Fitting a nanobody to an Lrp/AsnC family regulator

How does one binding surface accommodate a greasy methionine, the charged side chains around it and a nearby strand with backbone groups available for hydrogen bonding? That is the problem posed by this site on an Lrp/AsnC family transcriptional regulator from an Anaerolineae bacterium. All structures and binding effects here are computed predictions, not laboratory measurements.

The target sequence is: MAVKAYILVEVAIGRVAQVTQRIRELPNVIAADAVAGPYDVIAVVQAENAEEVGRLVMEKIHTISGVNYTLTCVAVSA

The starting nanobody is: QVQLQESGGGLVQAGGSLRLSCAASGNIFRNNNVGWYRQAPGKEREFVAAILPNGTAFYADSVKGRFTISRDNAKNTVYLQMNSLKPEDTAVYYCASETSGYWGQGTQVTVSS

Residues are numbered sequentially along each chain, without an antibody numbering scheme. Each candidate adds mutations to the template, the best nanobody so far, whose three binding loops are CDR1, CDR2 and CDR3.

1. What do the conservative swaps N54S/T56S/F58Y/E98D do? Together they are predicted to be harmless, and the template stays. In CDR2, both serines and Tyr58 give up contact with target Glu51, while in CDR3 the shorter Asp98 loses hydrogen bonds to target Thr70 and Thr72. New bonds from binder Tyr37 and Thr99 to target His62 and Tyr69, respectively, may compensate.

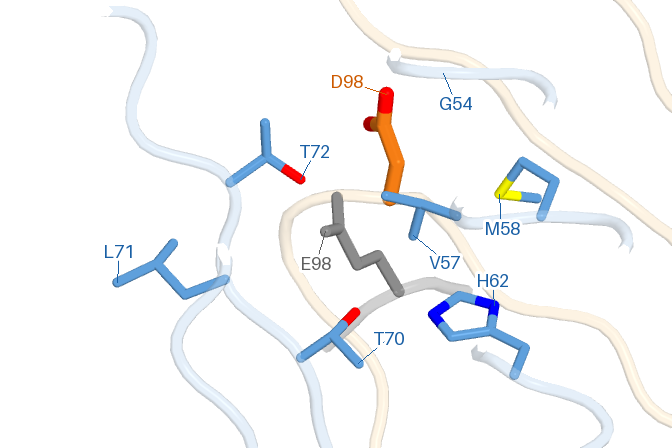
E98D, with the old side chain in gray, the new one in orange and target residues including Thr70 and Thr72 in blue. In every panel, a dashed line is a polar contact in that particular model; the text goes by what most predictions agree on, which may be fewer bonds.

2. Does V34K/S97A make a difference? Predicted binding is essentially unchanged, and the pair is not kept. Before and after, binder position 34 only grazes target Met58 and position 97 only grazes target His62, which may explain why even a new charge is tolerated.

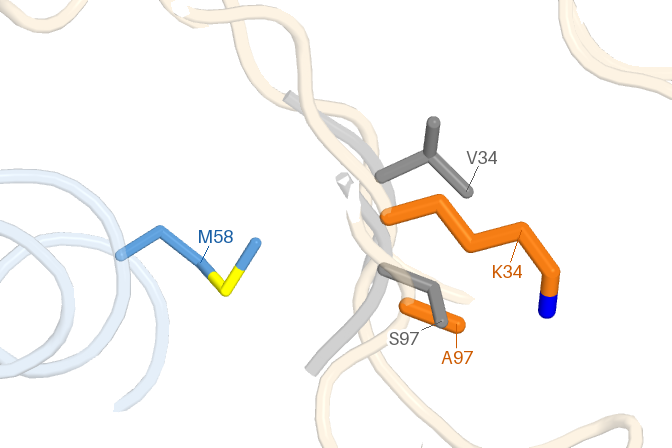
V34K/S97A, shown with target Met58.

3. How does the nanobody take G35M/F58Q/E98L/G101L? It is predicted to bind far more weakly, and no reliable arrangement of the complex emerges. Leucine cannot reproduce the side-chain hydrogen bonds from binder Glu98 to target Thr70 and Thr72, and replacing binder Gly35 adds bulk near target Met58. Either could hurt, as could the other two mutations.

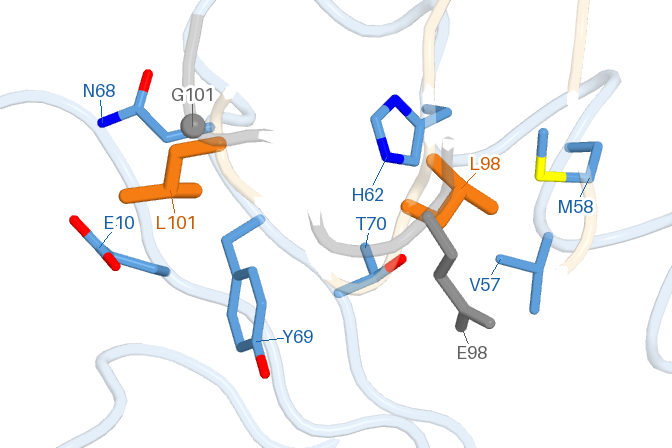
E98L/G101L laid onto the template's pose, near target Met58, Asn68 and Thr70.

4. What about G35N/F58W/S97T/S100I? The predicted effect is strongly negative. Every replacement is larger, including a tryptophan where binder Phe58 rests against target Glu51 and Arg55. Crowding is plausible, but the candidate's placement is too uncertain to confirm it.

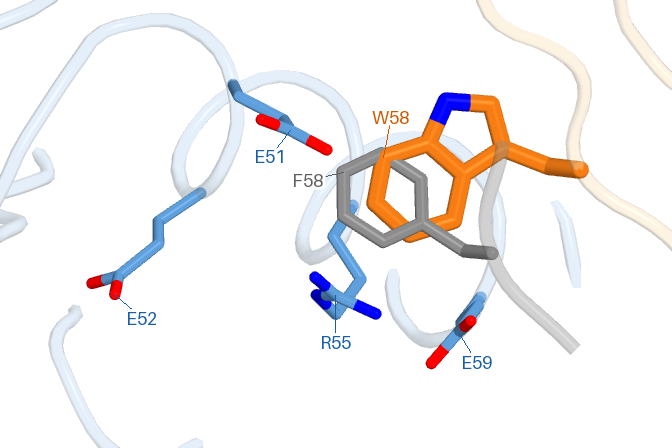
F58W beside target Glu51, Arg55 and Glu59.

5. How do two new charges, G35E/L52K, fare? This candidate is far inferior by the score and cannot be positioned with confidence. Lysine might seem a natural partner for target Glu51, but it replaces a leucine that fits against that residue and target Gly54. The new glutamate, meanwhile, may be costly to bury near the target's nonpolar Met58.

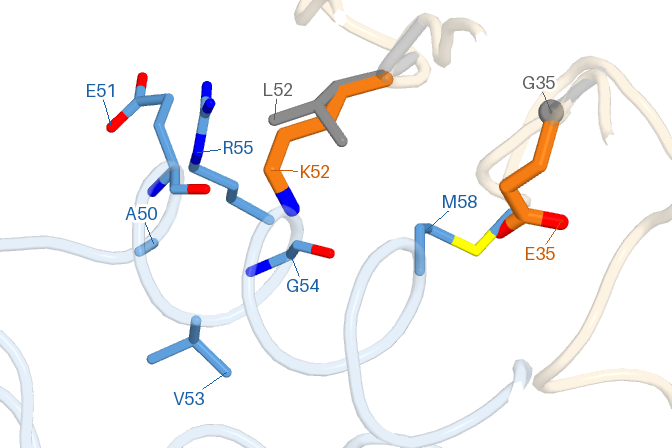
G35E/L52K laid onto the template's pose, with target Glu51, Gly54 and Met58.

6. What comes of V34T/T99R? Predicted binding is stronger, and this becomes the template. The mutated residues make only light contact, Thr34 with target Met58 and Arg99 with target Leu71. Elsewhere, binder Glu98 shifts its packing from target Val57 to Leu71, and binder Trp103 gains a hydrogen bond to the backbone of target Val67, so the benefit may be indirect.

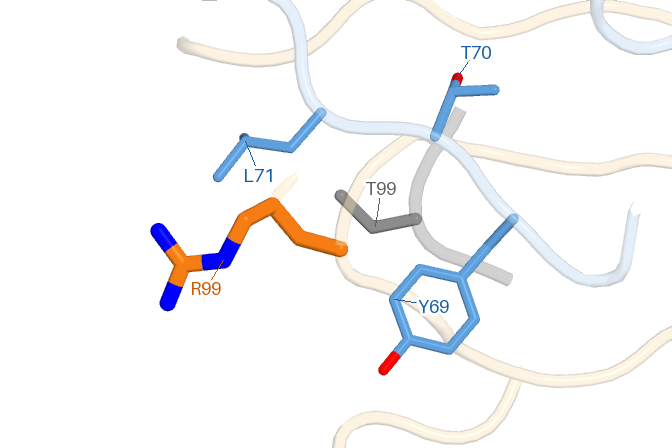
T99R alongside target Tyr69, Thr70 and Leu71.

7. Where does A50S/P53T/F58Y/E98D lead? The set is predicted to be helpful, and all four are carried forward. Binder Tyr58 keeps the packing against target Arg55 and, now bearing a hydroxyl, hydrogen bonds to target Glu51, which binder Thr56 releases. Asp98 trades glutamate's contacts along the strand for packing on target Met58 and bonds from its own backbone to target Thr72. Ser50 touches that methionine as alanine did, Thr53 makes no lasting contact, and binder Tyr37 gains a bond to target His62. F58Y and E98D also appear in candidate 1, so context seems to matter.

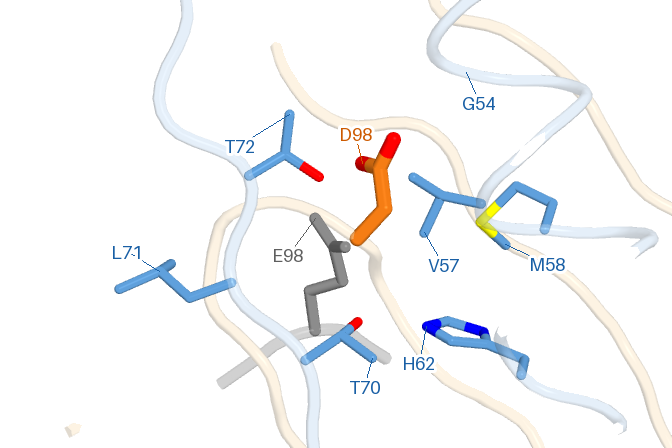
E98D among target Met58, Thr70, Leu71 and Thr72.

8. What is the effect of the more hydrophobic S97L/Y102F? The pair is predicted to be harmful. In CDR3, Phe102 settles against target Tyr69, which the tyrosine only brushed, while Leu97 skims target Met58 and His62. These contacts do not explain the loss.

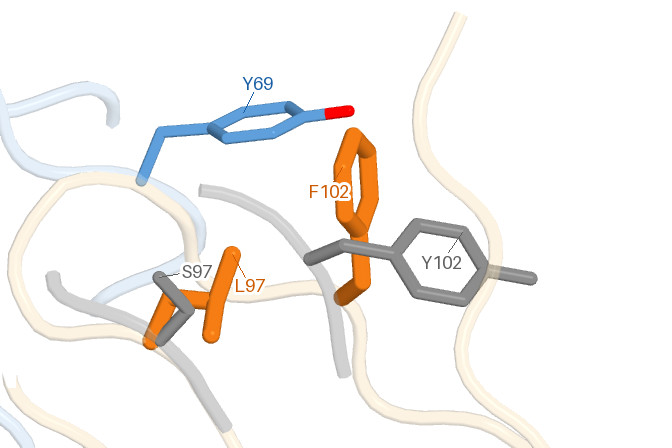
S97L/Y102F with target Tyr69, the template laid onto the candidate's pose.

9. How do two phenylalanines, N33F/Y58F, compare with the template? They are inferior by the score. In CDR1, Phe33 spreads over target Glu51, Gly54, Arg55 and Met58, where asparagine met only the methionine, but binder Phe58 loses the hydrogen bond to Glu51. Covering a carboxylate while removing its polar partner may cost more than the extra packing returns.

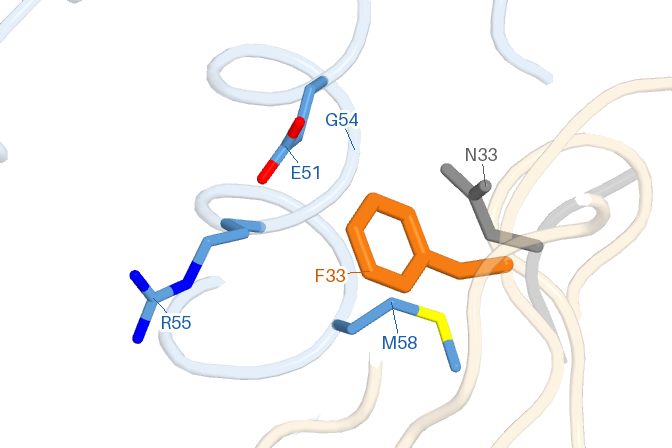
N33F against target Glu51, Gly54, Arg55 and Met58.

10. And N33V/S97L? Predicted binding is much weaker, with no trustworthy model of the complex. Branched valine replaces the asparagine lying against target Met58, and leucine replaces a small serine near target His62 and Thr70. S97L also features in candidate 8, which casts suspicion on it without isolating it.

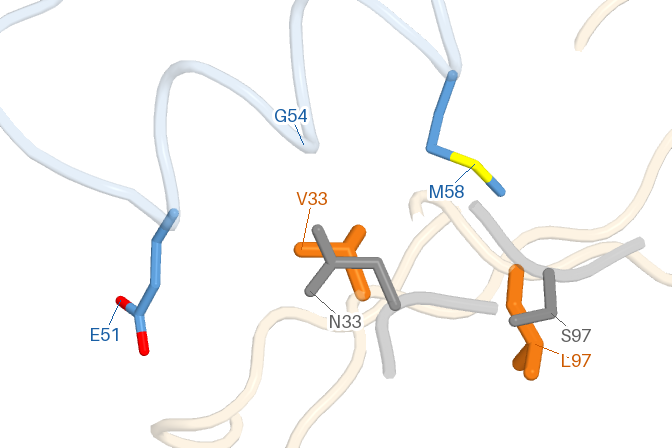
N33V/S97L, shown with target Glu51, Gly54 and Met58.

11. What happens with S50A/R99S? The nanobody is predicted to bind more weakly. Ala50 still sits against target Met58, Ser99 makes a backbone hydrogen bond to target Tyr69 where arginine only brushed the strand, and binder Tyr102 gains contact with target Glu10. Nothing in those changes clearly accounts for the decline.

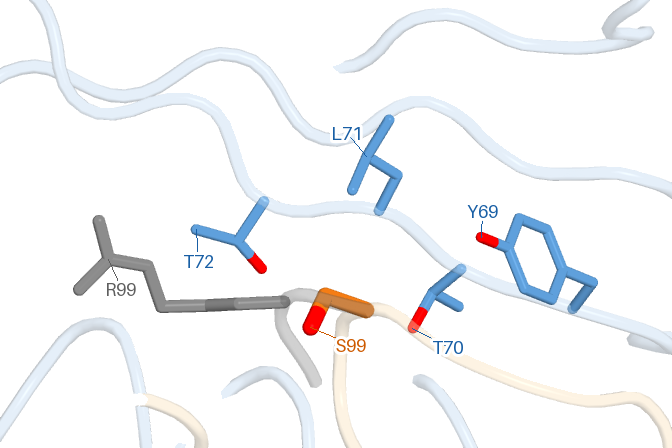
R99S beside the target stretch from Tyr69 to Thr72.

12. How does CDR3 respond to the aromatics of D98Y/S100W? The predicted effect is sharply negative, and the binding mode becomes uncertain. In the template, Asp98 touches both target Met58 and Thr72, while Ser100 lies near target Tyr69 and Leu71. Large rings may not fit where the loop meets the helix and strand.

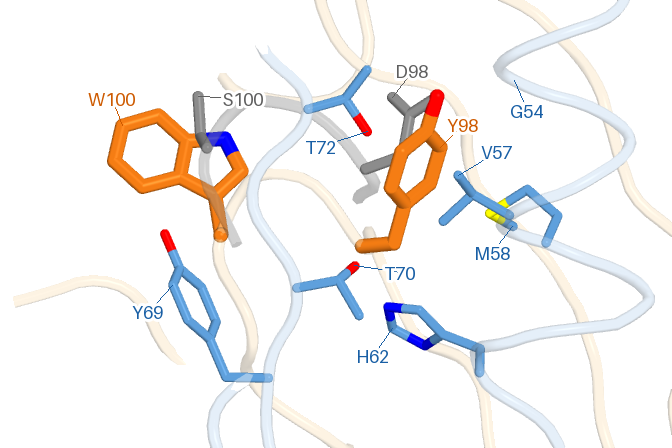
D98Y/S100W with target Met58, Tyr69 and Thr72.

13. What does L52R/N54R/R99L/S100Q bring? The result is far inferior by the score, with no dependable bound structure. The two arginines offer positive charge to target Glu51, but they replace the binder's Leu52, which packs against it, and Asn54, which hydrogen bonds to it. Fit may matter more than opposite charge here, though the CDR3 mutations could also be responsible.

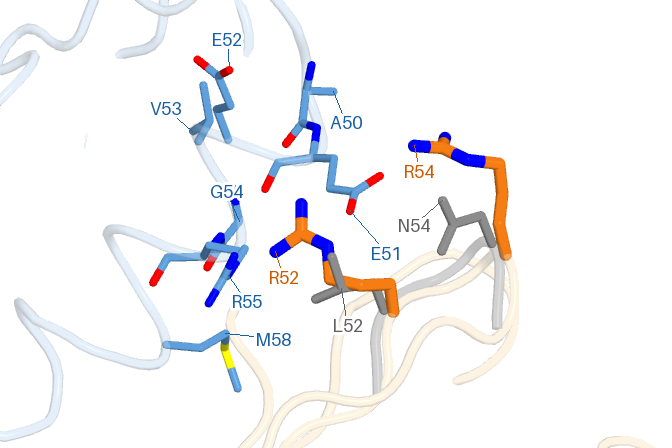
L52R/N54R laid onto the template's pose, near target Glu51, Glu52 and Arg55.

14. What if three starting residues return as part of S50A/Y58F/D98E/R99S? Predicted binding is weaker. Glu98 and Ser99 engage the target strand from Thr70 to Thr72, but Phe58 cannot hydrogen bond to target Glu51, and binder Tyr37 loses its packing on target Met58 and its bond to His62. Those losses may matter, although S50A/R99S is already unfavorable without the other two mutations.

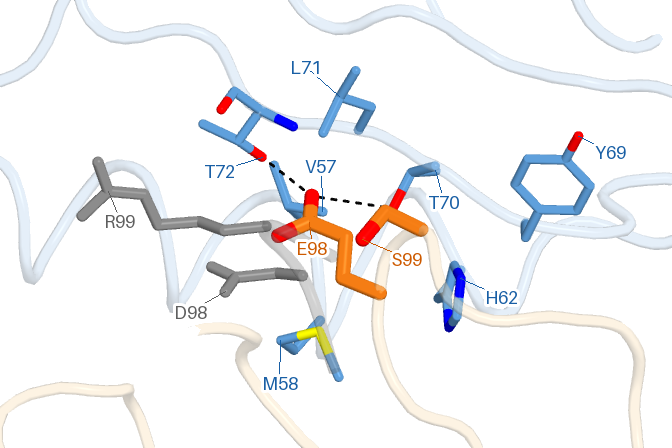
D98E/R99S along target Thr70, Leu71 and Thr72.

15. How does G35E/S100G/G101A/Y102W turn out? It is predicted to be very harmful and yields no convincing placement. The three CDR3 positions have only glancing contact with target Tyr69 in the template. As in candidate 5, glutamate replaces binder Gly35 near target Met58, suggesting again that this spot has little room.

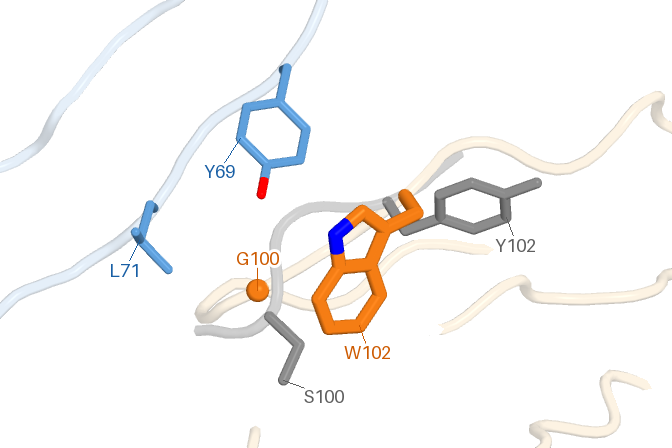
S100G/Y102W laid onto the template's pose, beside target Tyr69 and Leu71.

16. What follows from N54D/S97R? This candidate is predicted to bind much more weakly. Binder Asn54 donates a hydrogen bond to target Glu51, whereas the similarly shaped aspartate puts one negative charge beside another. Repulsion is a likely contributor, but the bulky Arg97, only lightly touching target His62, may share the blame.

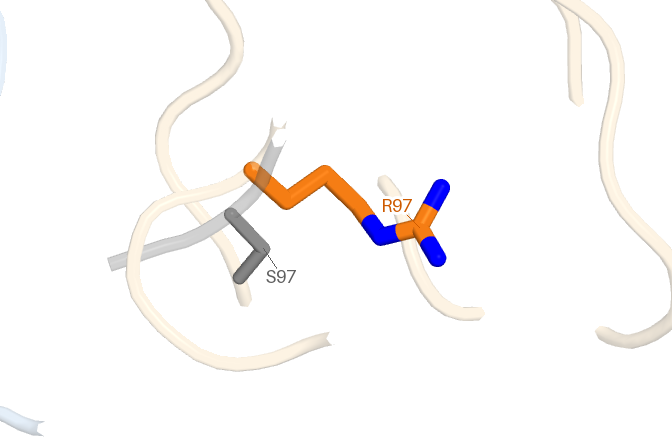
S97R, with no target residue close enough to be drawn.

17. Does F29L/T56S change anything? Yes, it is superior by the score and becomes the template. Binder position 29 in CDR1 has no steady target contact with either side chain, and position 56 in CDR2 stays at the fringe of target Glu51. The contacts at these two positions leave the gain unexplained.

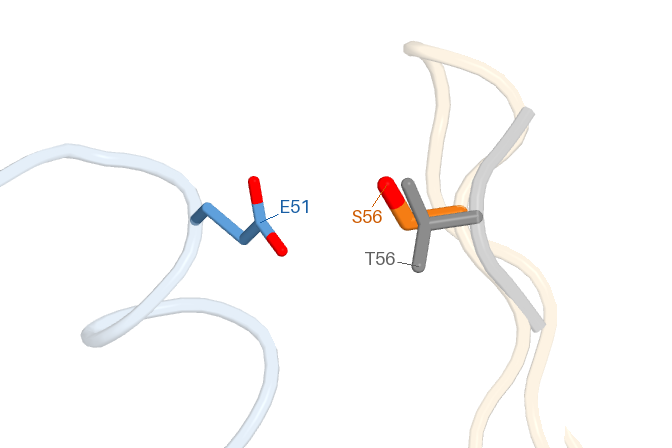
T56S near target Glu51.

18. What does S97I/D98L/R99N/Y102H do to the design? Predicted binding is far weaker, and the complex cannot be modelled reliably. In the current template, Asp98 rests on target Met58, Arg99 on target Leu71, and Tyr102 on target Tyr69 and Glu10, with a hydrogen bond to the latter. Changing them all while enlarging binder Ser97 probably disrupts the fit of CDR3.

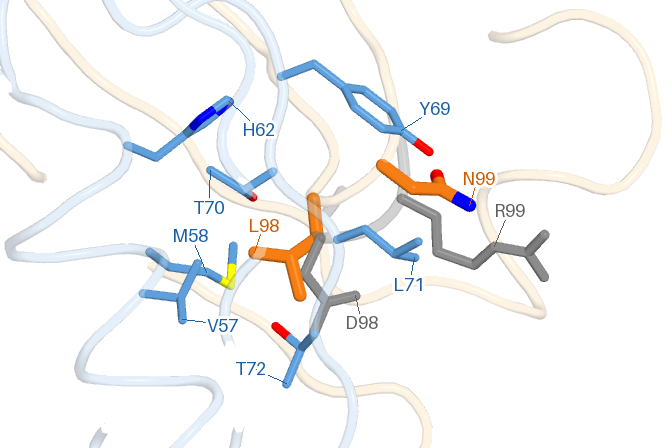
D98L/R99N with target Met58, Thr70, Leu71 and Thr72.

The best design overall is candidate 17, which carries F29L/V34T/A50S/P53T/T56S/F58Y/E98D/T99R. It is far superior to the starting nanobody by the score, though confidence in its predicted interface is only moderate.

Its sequence is: QVQLQESGGGLVQAGGSLRLSCAASGNILRNNNTGWYRQAPGKEREFVASILTNGSAYYADSVKGRFTISRDNAKNTVYLQMNSLKPEDTAVYYCASDRSGYWGQGTQVTVSS

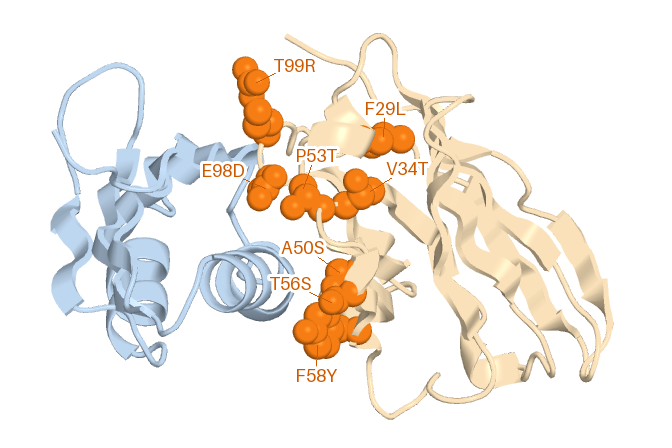
The whole final complex, with the target in pale blue, the binder in pale orange and side chains that differ from the start as orange spheres.

So what does this target want from a binder? Mutations always come in groups here, so preferences at single positions are inferences. The predictions favor a close fit around target Met58, supplied by binder Asn33, Tyr37, Ser50 and Asp98, with Gly35 left unchanged nearby. The nanobody's framework carries much of the interface: Tyr37, Arg45 and Trp103 hydrogen bond to the target's backbone, and Phe47 lies against target Glu59.

At target Glu51, the predictions favor neutral hydrogen bond donors, binder Asn54 and Tyr58, with Leu52 packed alongside and the tyrosine ring against target Arg55. In CDR3, they favor a small residue at 97, an acidic one at 98 (aspartate in the best design), Arg99 against target Leu71, and Tyr102 reaching target Glu10 and Tyr69.

The changes to avoid, on these predictions, are added bulk at binder positions 35 and 97, charges at 52 or 54, hydrophobic replacements at 33, and leucine or tyrosine at 98. Extra contact alone is a poor guide, since several candidates gain packing and are still predicted to bind more weakly.